The binder covered a mostly helical surface on a phage tail assembly protein from Duodenibacillus massiliensis. This surface mixed nonpolar side chains with amides and charged groups, and was bordered by the target's N-terminus and a loop. All structures were modeled and all outcomes computed, so every effect on binding is a prediction rather than a measurement.

Target sequence: MNVVHKLLRPVAFEDKTYDMIPLDLDSLSGRDIKEAKKEFDLANPRKVSMVLSADTDFAAFLAARASKLPVELFDYIPAPDYVAITQAVINYLLFSGWAEAEAQAIKQAKLTVEKEQAEATSTKE

Starting binder sequence: SNRDRYPERVYIKGDFLYVELREGGRTAVIRFWLNEQYSLEKFTPEELDRLIDRMIKVAEVELENQ

Backbone model:
């Protein structure tokens, strides 16, 4: 899926002017998702609870990779453009099945922790 | 359990498809943008059901993380 998003107004950033954001979501690989998560975690070190498929901030990191643009640019685009772009990424994650896989992984991790806690409180012996 | 969990709500408002889950005064909402690439006319009933089910699964985890 390849989307060219026209900005509501041109944005100057680092001596360049941007009037559109080209998103090549079909080009995203598993490596891109892993690297976006690393960058996101570095930028948000105290964020504890994560459903990445619903996180607009994470979506911006993926958008940066899909556009080959610096993620900081997205701090300066008009807010309606930011919402549209991040929503396009979330659409992709939902439609591709990645969001479902993430949800299942979170659920499984919680079940594993609950099982370990139940075993740790067992009075066997 | 005495949880006040309501049936999921699935609806369209403006250009978005929404899934809303409510439990114990908490609400999780997941939305999907309906645009030229993802218009309702382009989904088979099976594809739409699958998308809604995926949105429900994400909403369930979001609700639990609140």
């Amino acid at each position: 899926m390849n989307v060219v998003h026209k900005l509501l107004r041109p944005v100057a950033f680092e001596d360049k002017t941007y009037d559109m954001i080209p998103l090549d979501l079909d080009s995203l690989s598993g490596r891109d998702i892993k690297e976006a998560k690393k960058e996101f975690d570095l930028a948000n070190p105290r964020k504890v609870s994560m459903v990445l498929s619903a996180d607009t901030d994470f979506a911006a990191f993926l958008a940066a990779r899909a556009s080959k643009l610096p993620v900081e640019l997205f701090d300066y685009i008009p807010a309606p453009d930011y919402v549209a772009i991040t929503q396009a990424v979330i659409n992709y994650l939902l439609f591709s099945g990645w969001a479902e896989a993430e949800a299942q992984a979170i659920k499984q991790a919680k079940l594993t922790v609950e099982k370990e806690q139940a075993e740790a409180t067992s009075t066997k012996e | 359990s005495n949880r006040d969990r309501y049936p999921e709500r699935v609806y369209i408002k403006g250009d978005f498809l929404y899934v809303e889950l409510r439990e114990g005064g908490r609400t999780a909402v997941i939305r999907f943008w309906l645009n030229e690439q993802y218009s309702l006319e382009k989904f088979t009933p099976e594809e739409l059901d699958r998308l809604i089910d995926r949105m429900i699964k994400v909403a369930e985890v979001e609700l639990e993380n609140q």

The 66-residue starting binder met the target mainly through its third strand, the loop after it and its second helix. The strand lay against target Gln87, Asn91, Leu94 and Phe95, the loop reached target Met1, Asn91 and Phe95, and the helix ran from target Leu94 past Glu100 to Lys110. Each variant was made from the current lead, initially this design, and compared with it.

For W33Y with E64D, the predicted binding verdict was strongly unfavorable. Binder Trp33, on the third strand, had rested against target Gln87 and hydrogen-bonded through its backbone to Asn91, while binder Glu64, in the second helix, had only grazed target Lys110. Both replacements were smaller, but the variant could not be placed reliably on the target, and neither mutation could be singled out as the cause.

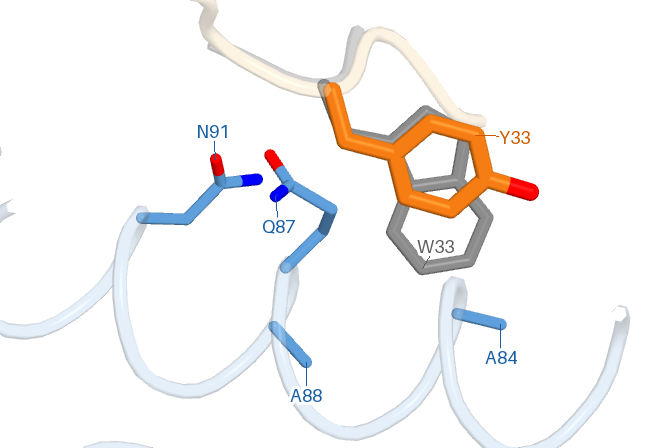
W33Y near target Ala84, Gln87, Ala88 and Asn91, with the old side chain in gray, the new one in orange and target residues in blue. The close-ups each come from a single predicted structure, whose polar contacts are dashed; the text follows the consensus of the predictions, so the two can differ.

The consequence of F16W with R31P was a predicted loss in binding. Binder Trp16, on the second strand, lay against target Gln87 as phenylalanine had. Binder Pro31, on the third strand, kept the backbone hydrogen bond to that residue but lacked arginine's side-chain bond. Binder Trp33 gained contact with target Ala84, while binder Phe32 lost target Phe95. Proline fits poorly in most strands and may have disturbed this one, although its effect was not isolated.

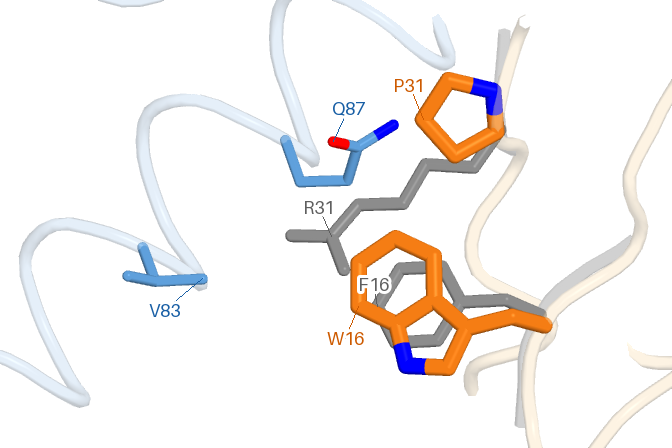
R31P and F16W beside target Val83 and Gln87.

F16W with K57V amounted to a predicted improvement. Binder Trp16 again lay against target Gln87. In the second helix, binder Val57 gave up lysine's salt bridge to target Glu100 but fitted against both Glu100 and Gln104, presumably using their nonpolar stems. Binder Glu60 gained a salt bridge to target Lys107, binder Trp33 shifted its packing from target Gln87 to Ala84, and binder Arg31 lost its side-chain hydrogen bond. The credit could not be divided between the mutations, and both were carried forward.

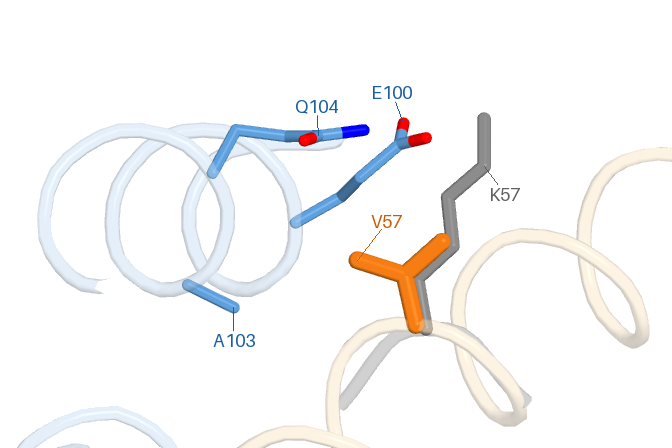
K57V with target Glu100, Ala103 and Gln104.

With T27V in place, the binder was predicted to outperform the current lead. Neither threonine nor valine at this third-strand position touched the target consistently. Elsewhere, binder Trp33 regained its packing against target Gln87, and the backbone of binder Glu64 formed a hydrogen bond to target Lys110. Valine suits strands and may have steadied the fold, but no direct contact explained the gain. This variant became the current lead.

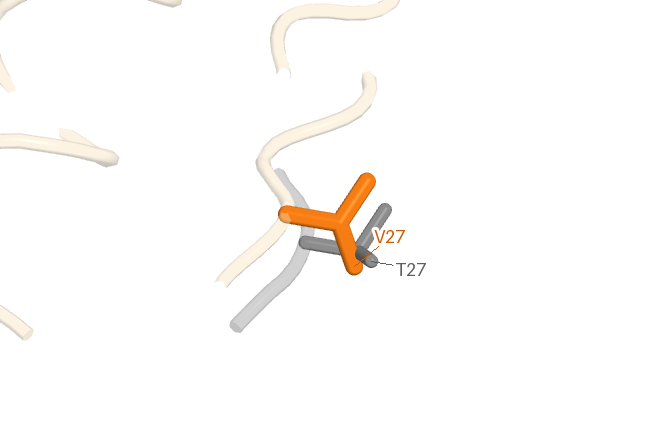
T27V, with no target residue close enough to be drawn.

F32Y with E60P was modeled as a severe impairment. Binder Phe32, on the third strand, had nestled against target Asn91, Leu94 and Phe95, whereas binder Glu60 made only marginal contact with target Lys107 in the current lead. No reliable bound arrangement emerged. A hydroxyl added at a largely nonpolar site and a proline within the second helix were both plausible causes.

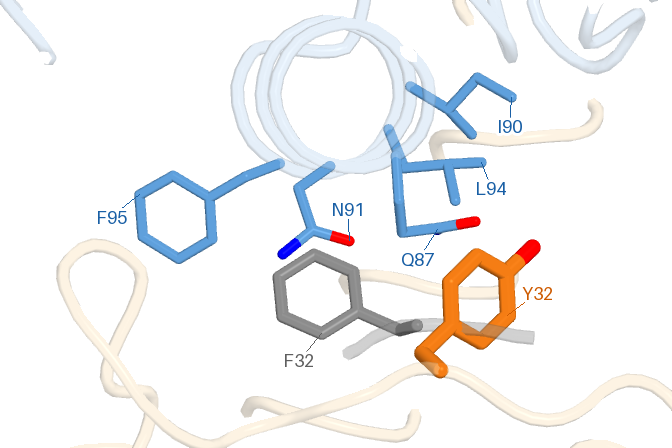
F32Y, laid onto the earlier design's pose, among target Gln87, Ile90, Asn91, Leu94 and Phe95.

Predicted affinity following V57I was lower. Binder Ile57 met target Glu100 and Gln104 just as valine had, but contacts were lost along the same helix: binder Leu51 left target Phe95, and binder Val58 and Glu62 lost, respectively, packing and a hydrogen bond with target Val51. The extra carbon may have nudged the helix out of its close fit.

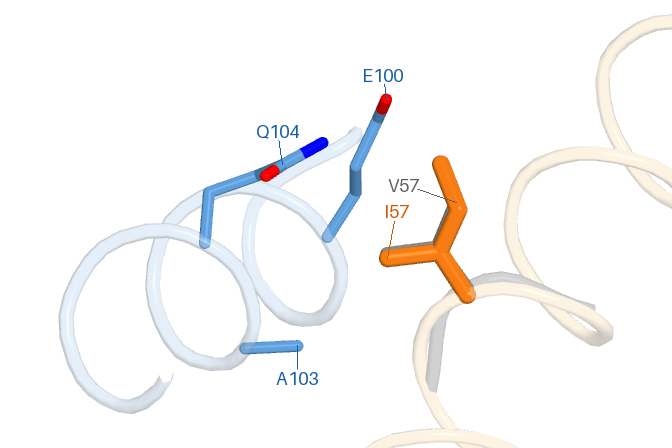
V57I next to target Glu100, Ala103 and Gln104.

For R54P, the computed verdict on binding was very unfavorable. Binder Arg54, in the second helix, had hydrogen-bonded to the backbone of target Phe95, lain along Gly97 and Glu100, and formed a salt bridge with Glu100. Proline retained only packing against target Glu100. Binder Ile30 also lost target Leu94, and binder Phe32 and Leu51 lost target Phe95. The damage probably reflected both the removal of a long, positive hydrogen-bond donor and distortion of the helix.

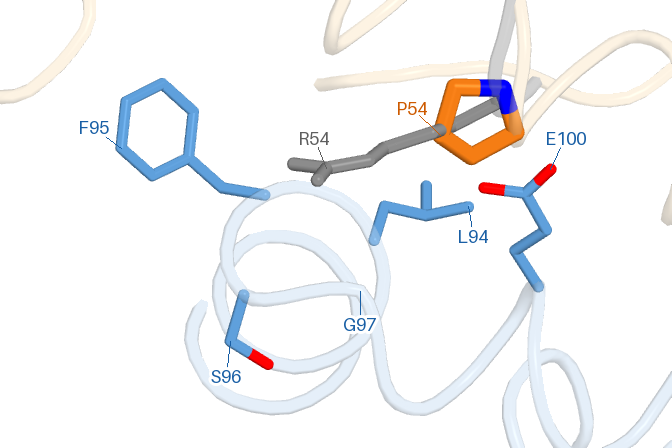
R54P with target Leu94, Phe95, Ser96, Gly97 and Glu100.

Y38I brought a large predicted loss in binding. From the loop after the third strand, binder Tyr38 had spanned target Met1, Asn91 and Phe95, whereas isoleucine made no lasting contact. Binder Phe32 and Leu51 also parted from target Phe95, and binder Val58 from target Val51. Nonpolar character alone was apparently insufficient here without the reach and flat face of the ring.

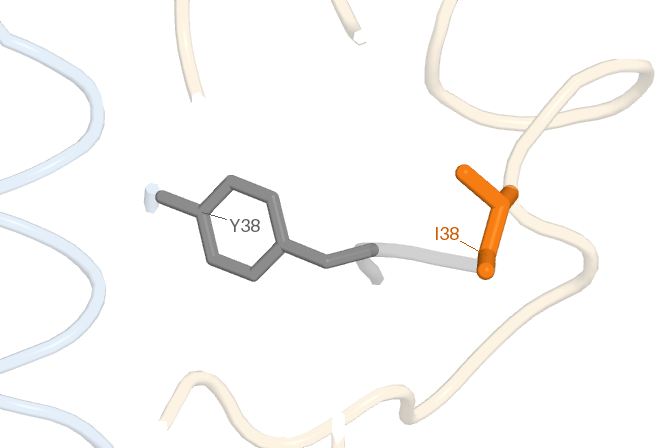
Y38I, with the old binder laid onto the new pose and no target residue close enough to be drawn.

N65F amounted to a neutral change in predicted binding. Near the end of the second helix, binder Asn65 had touched target Met50 in the current lead, and phenylalanine extended this contact to Ile106 and Lys110. However, the backbone of binder Glu64 lost its hydrogen bond to target Lys110. The added packing and the lost bond may have offset each other, and the mutation was not retained.

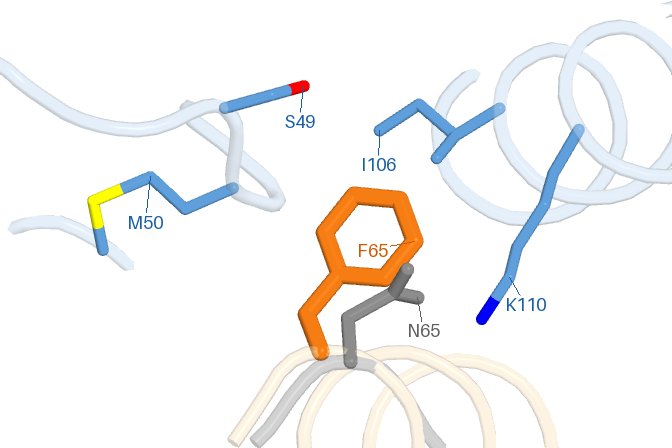
N65F near target Ser49, Met50, Ile106 and Lys110.

With F32Y and V57N in place, the binder was predicted to fall far below the current lead. Binder Tyr32 kept target Asn91 and Leu94 but lost Phe95, and binder Asn57 exchanged valine's packing for a hydrogen bond to target Glu100. Binder Tyr38 lost target Asn91 and Phe95, and binder Leu51 also lost target Phe95. Both mutations put polar groups where nonpolar side chains had fitted. Each variant containing F32Y had fared badly, which cast suspicion on the hydroxyl, but it was never tested alone.

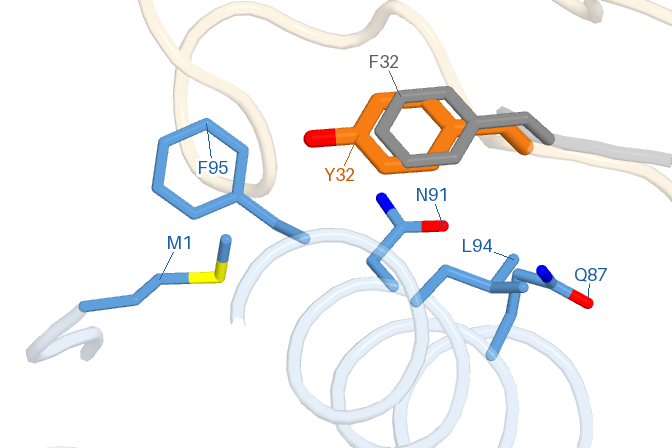
F32Y with target Met1, Gln87, Asn91, Leu94 and Phe95.

Y38K was modeled as a major impairment. Binder Lys38 held none of tyrosine's contacts with target Met1, Asn91 and Phe95. Binder Phe32 and Leu51 again lost target Phe95, and binder Trp33 lost target Ala84. A long, flexible, charged side chain served no better than isoleucine, suggesting that the shape of the ring mattered more than length.

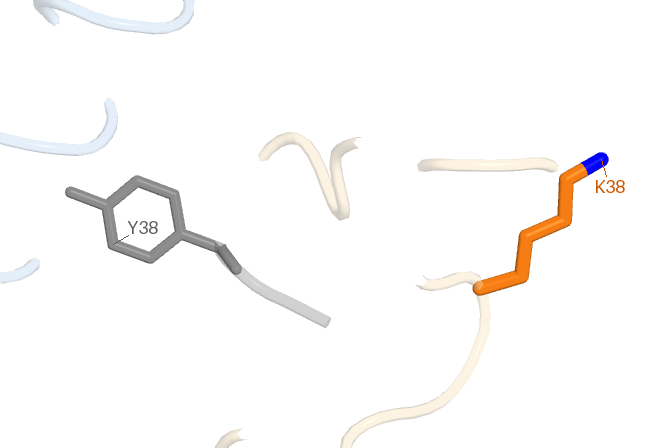
Y38K, shown with the old binder laid onto the new pose and no target residue within drawing range.

Predicted affinity following N35H was much lower. Binder Asn35, in the same loop, had only brushed target Asn91, and histidine had no persistent contact. Its neighbors changed partners: binder Tyr38 left target Asn91 and Phe95 for Val3 and a hydrogen bond to His5, while binder Gln37 bonded to the backbone of target Val4. Binder Phe32 also lost target Phe95. Asparagine may have held the loop in a shape that directed the tyrosine toward target Phe95, and the new contacts did not compensate.

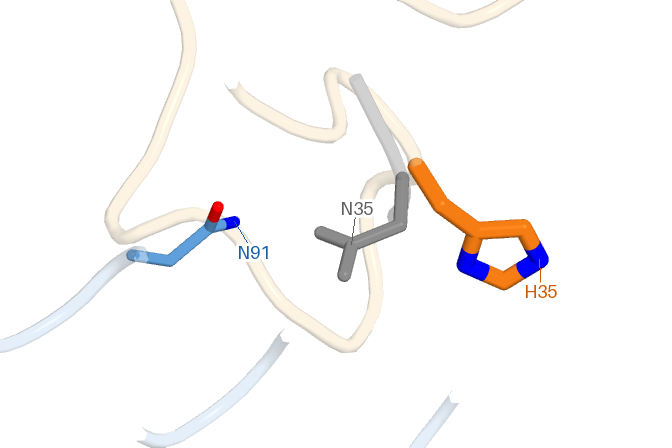
N35H beside target Asn91.

For I30V with V61Y, the predicted verdict was again strongly unfavorable. Binder Ile30, on the third strand, had touched target Leu94, and binder Val61, in the second helix, had sat among target Val51, Ala103 and Ile106. The variant had no dependable bound pose. Tyrosine may have been too bulky for that nonpolar site, or valine too short to reach target Leu94, but the two effects could not be separated.

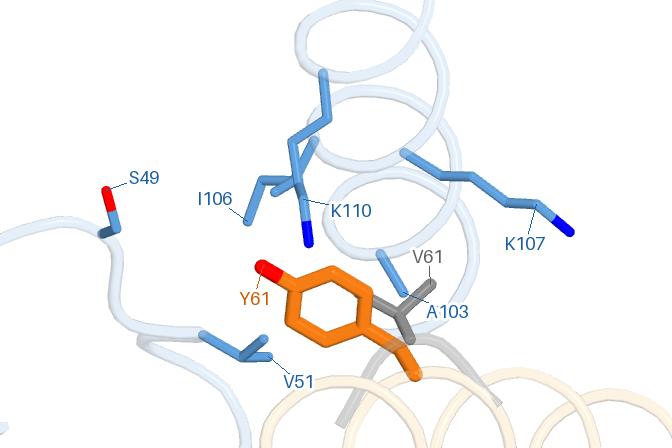
V61Y among target Ser49, Val51, Ala103, Ile106, Lys107 and Lys110.

R31T with Y38S produced a large loss in computed binding. Binder Thr31 kept the backbone hydrogen bond to target Gln87 and added one from its side chain. Binder Ser38, however, only skimmed target Met1 and Asn91 and did not reach Phe95. Binder Phe32 and Leu51 lost target Phe95, and binder Val58 lost target Val51. The same losses had followed Y38I, making removal of the tyrosine the likelier cause.

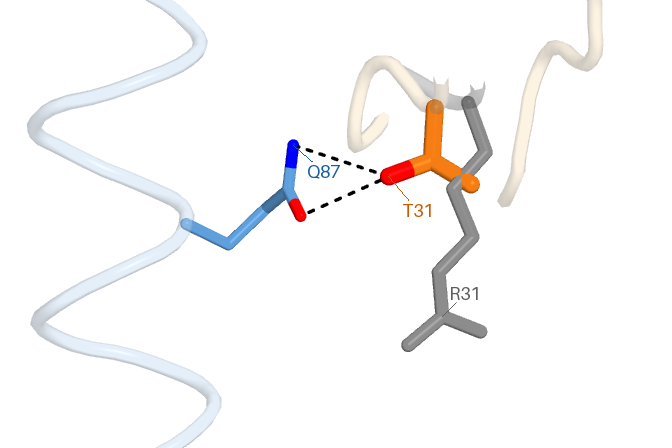
R31T next to target Gln87.

V57A was a predicted setback. Binder Ala57 made only faint contact with target Glu100, Ala103 and Gln104. Farther along the helix, binder Glu62 and Glu64 lost their hydrogen bonds to target Val51 and Lys110, respectively. Since isoleucine had also fared worse, the site appeared to prefer the intermediate size of valine.

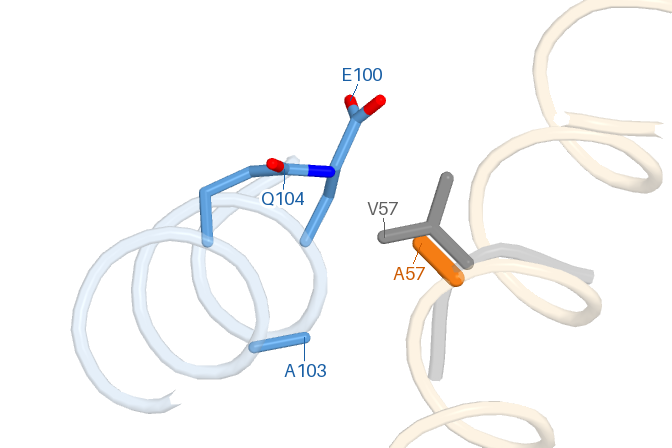
V57A facing target Glu100, Ala103 and Gln104.

With E60H in place, the binder was predicted to underperform the current lead. Binder Glu60 had been at the fringe of target Lys107, and histidine made no sustained contact. Binder Val58 and Glu62 lost their interactions with target Val51, and binder Glu64 lost its bond to target Lys110. A negative charge near these lysines may have helped position the helix, although the slight direct contact explained little.

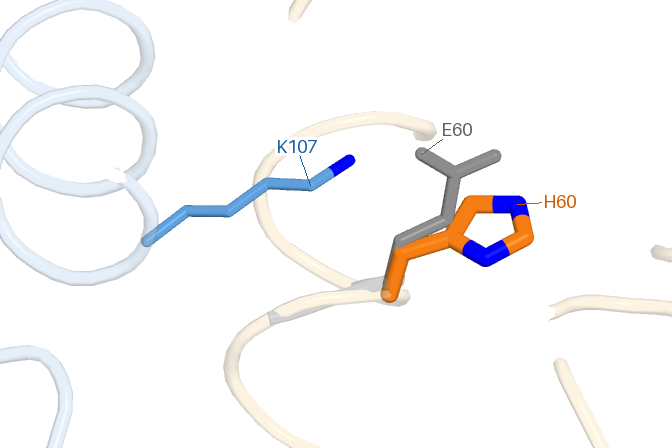
E60H near target Lys107.

R31Y with F43Q was a probable wash in the model. Binder Tyr31 preserved the backbone hydrogen bond to target Gln87, while binder Gln43, in the loop before the second helix, kept only a trace of phenylalanine's contact with target Phe95. Both positions appeared tolerant, although opposing effects could not be excluded. Neither mutation was retained.

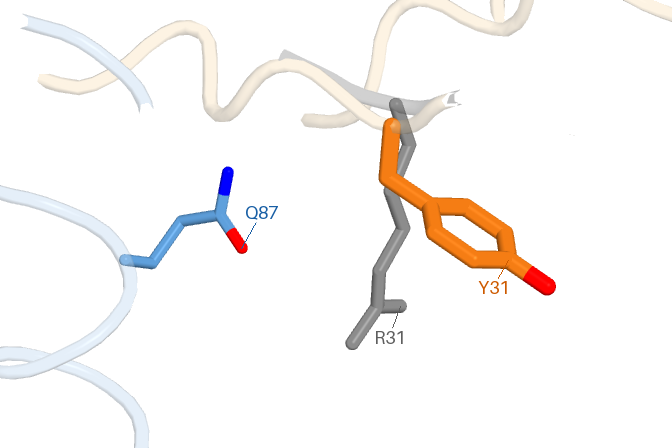
R31Y alongside target Gln87.

The best design overall carried F16W, T27V and K57V. It was predicted to bind far better than the starting design, and its interface was modeled with confidence.

Final binder sequence: SNRDRYPERVYIKGDWLYVELREGGRVAVIRFWLNEQYSLEKFTPEELDRLIDRMIVVAEVELENQ

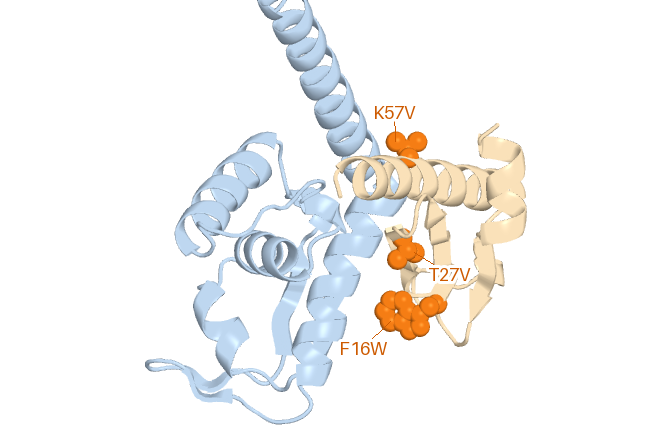
The whole final complex, with the target in pale blue, the binder in pale orange and the side chains that differ from the start as orange spheres.

The predictions favored a binder that enclosed target Leu94 and Phe95 with aromatic and aliphatic side chains, chiefly binder Ile30, Phe32, Tyr38, Leu51 and Met55. Tyrosine at binder position 38 was preferred to every replacement tried, and Asn35 appeared to support its placement. Along the third strand, the favored design used the backbones of binder Arg31 and Trp33 to hydrogen-bond to target Gln87 and Asn91, with binder Trp16 and Trp33 covering target Gln87. Valine was preferred to threonine at binder position 27, away from the interface.

On the second helix, the predictions favored binder Arg54 against target Glu100 and the Phe95 backbone, valine over alanine or isoleucine at binder position 57, and binder Glu60 near target Lys107. Compact binder Val58 and Val61 occupied the patch around target Val51. Binder position 65, and probably positions 31 and 43, allowed more freedom. The predictions disfavored proline in the contacting strand or helix and, less certainly because other mutations accompanied them, a hydroxyl at binder position 32 or a bulky ring at position 61. Above all, they disfavored changes that pulled binder Phe32, Tyr38 and Leu51 away from target Phe95.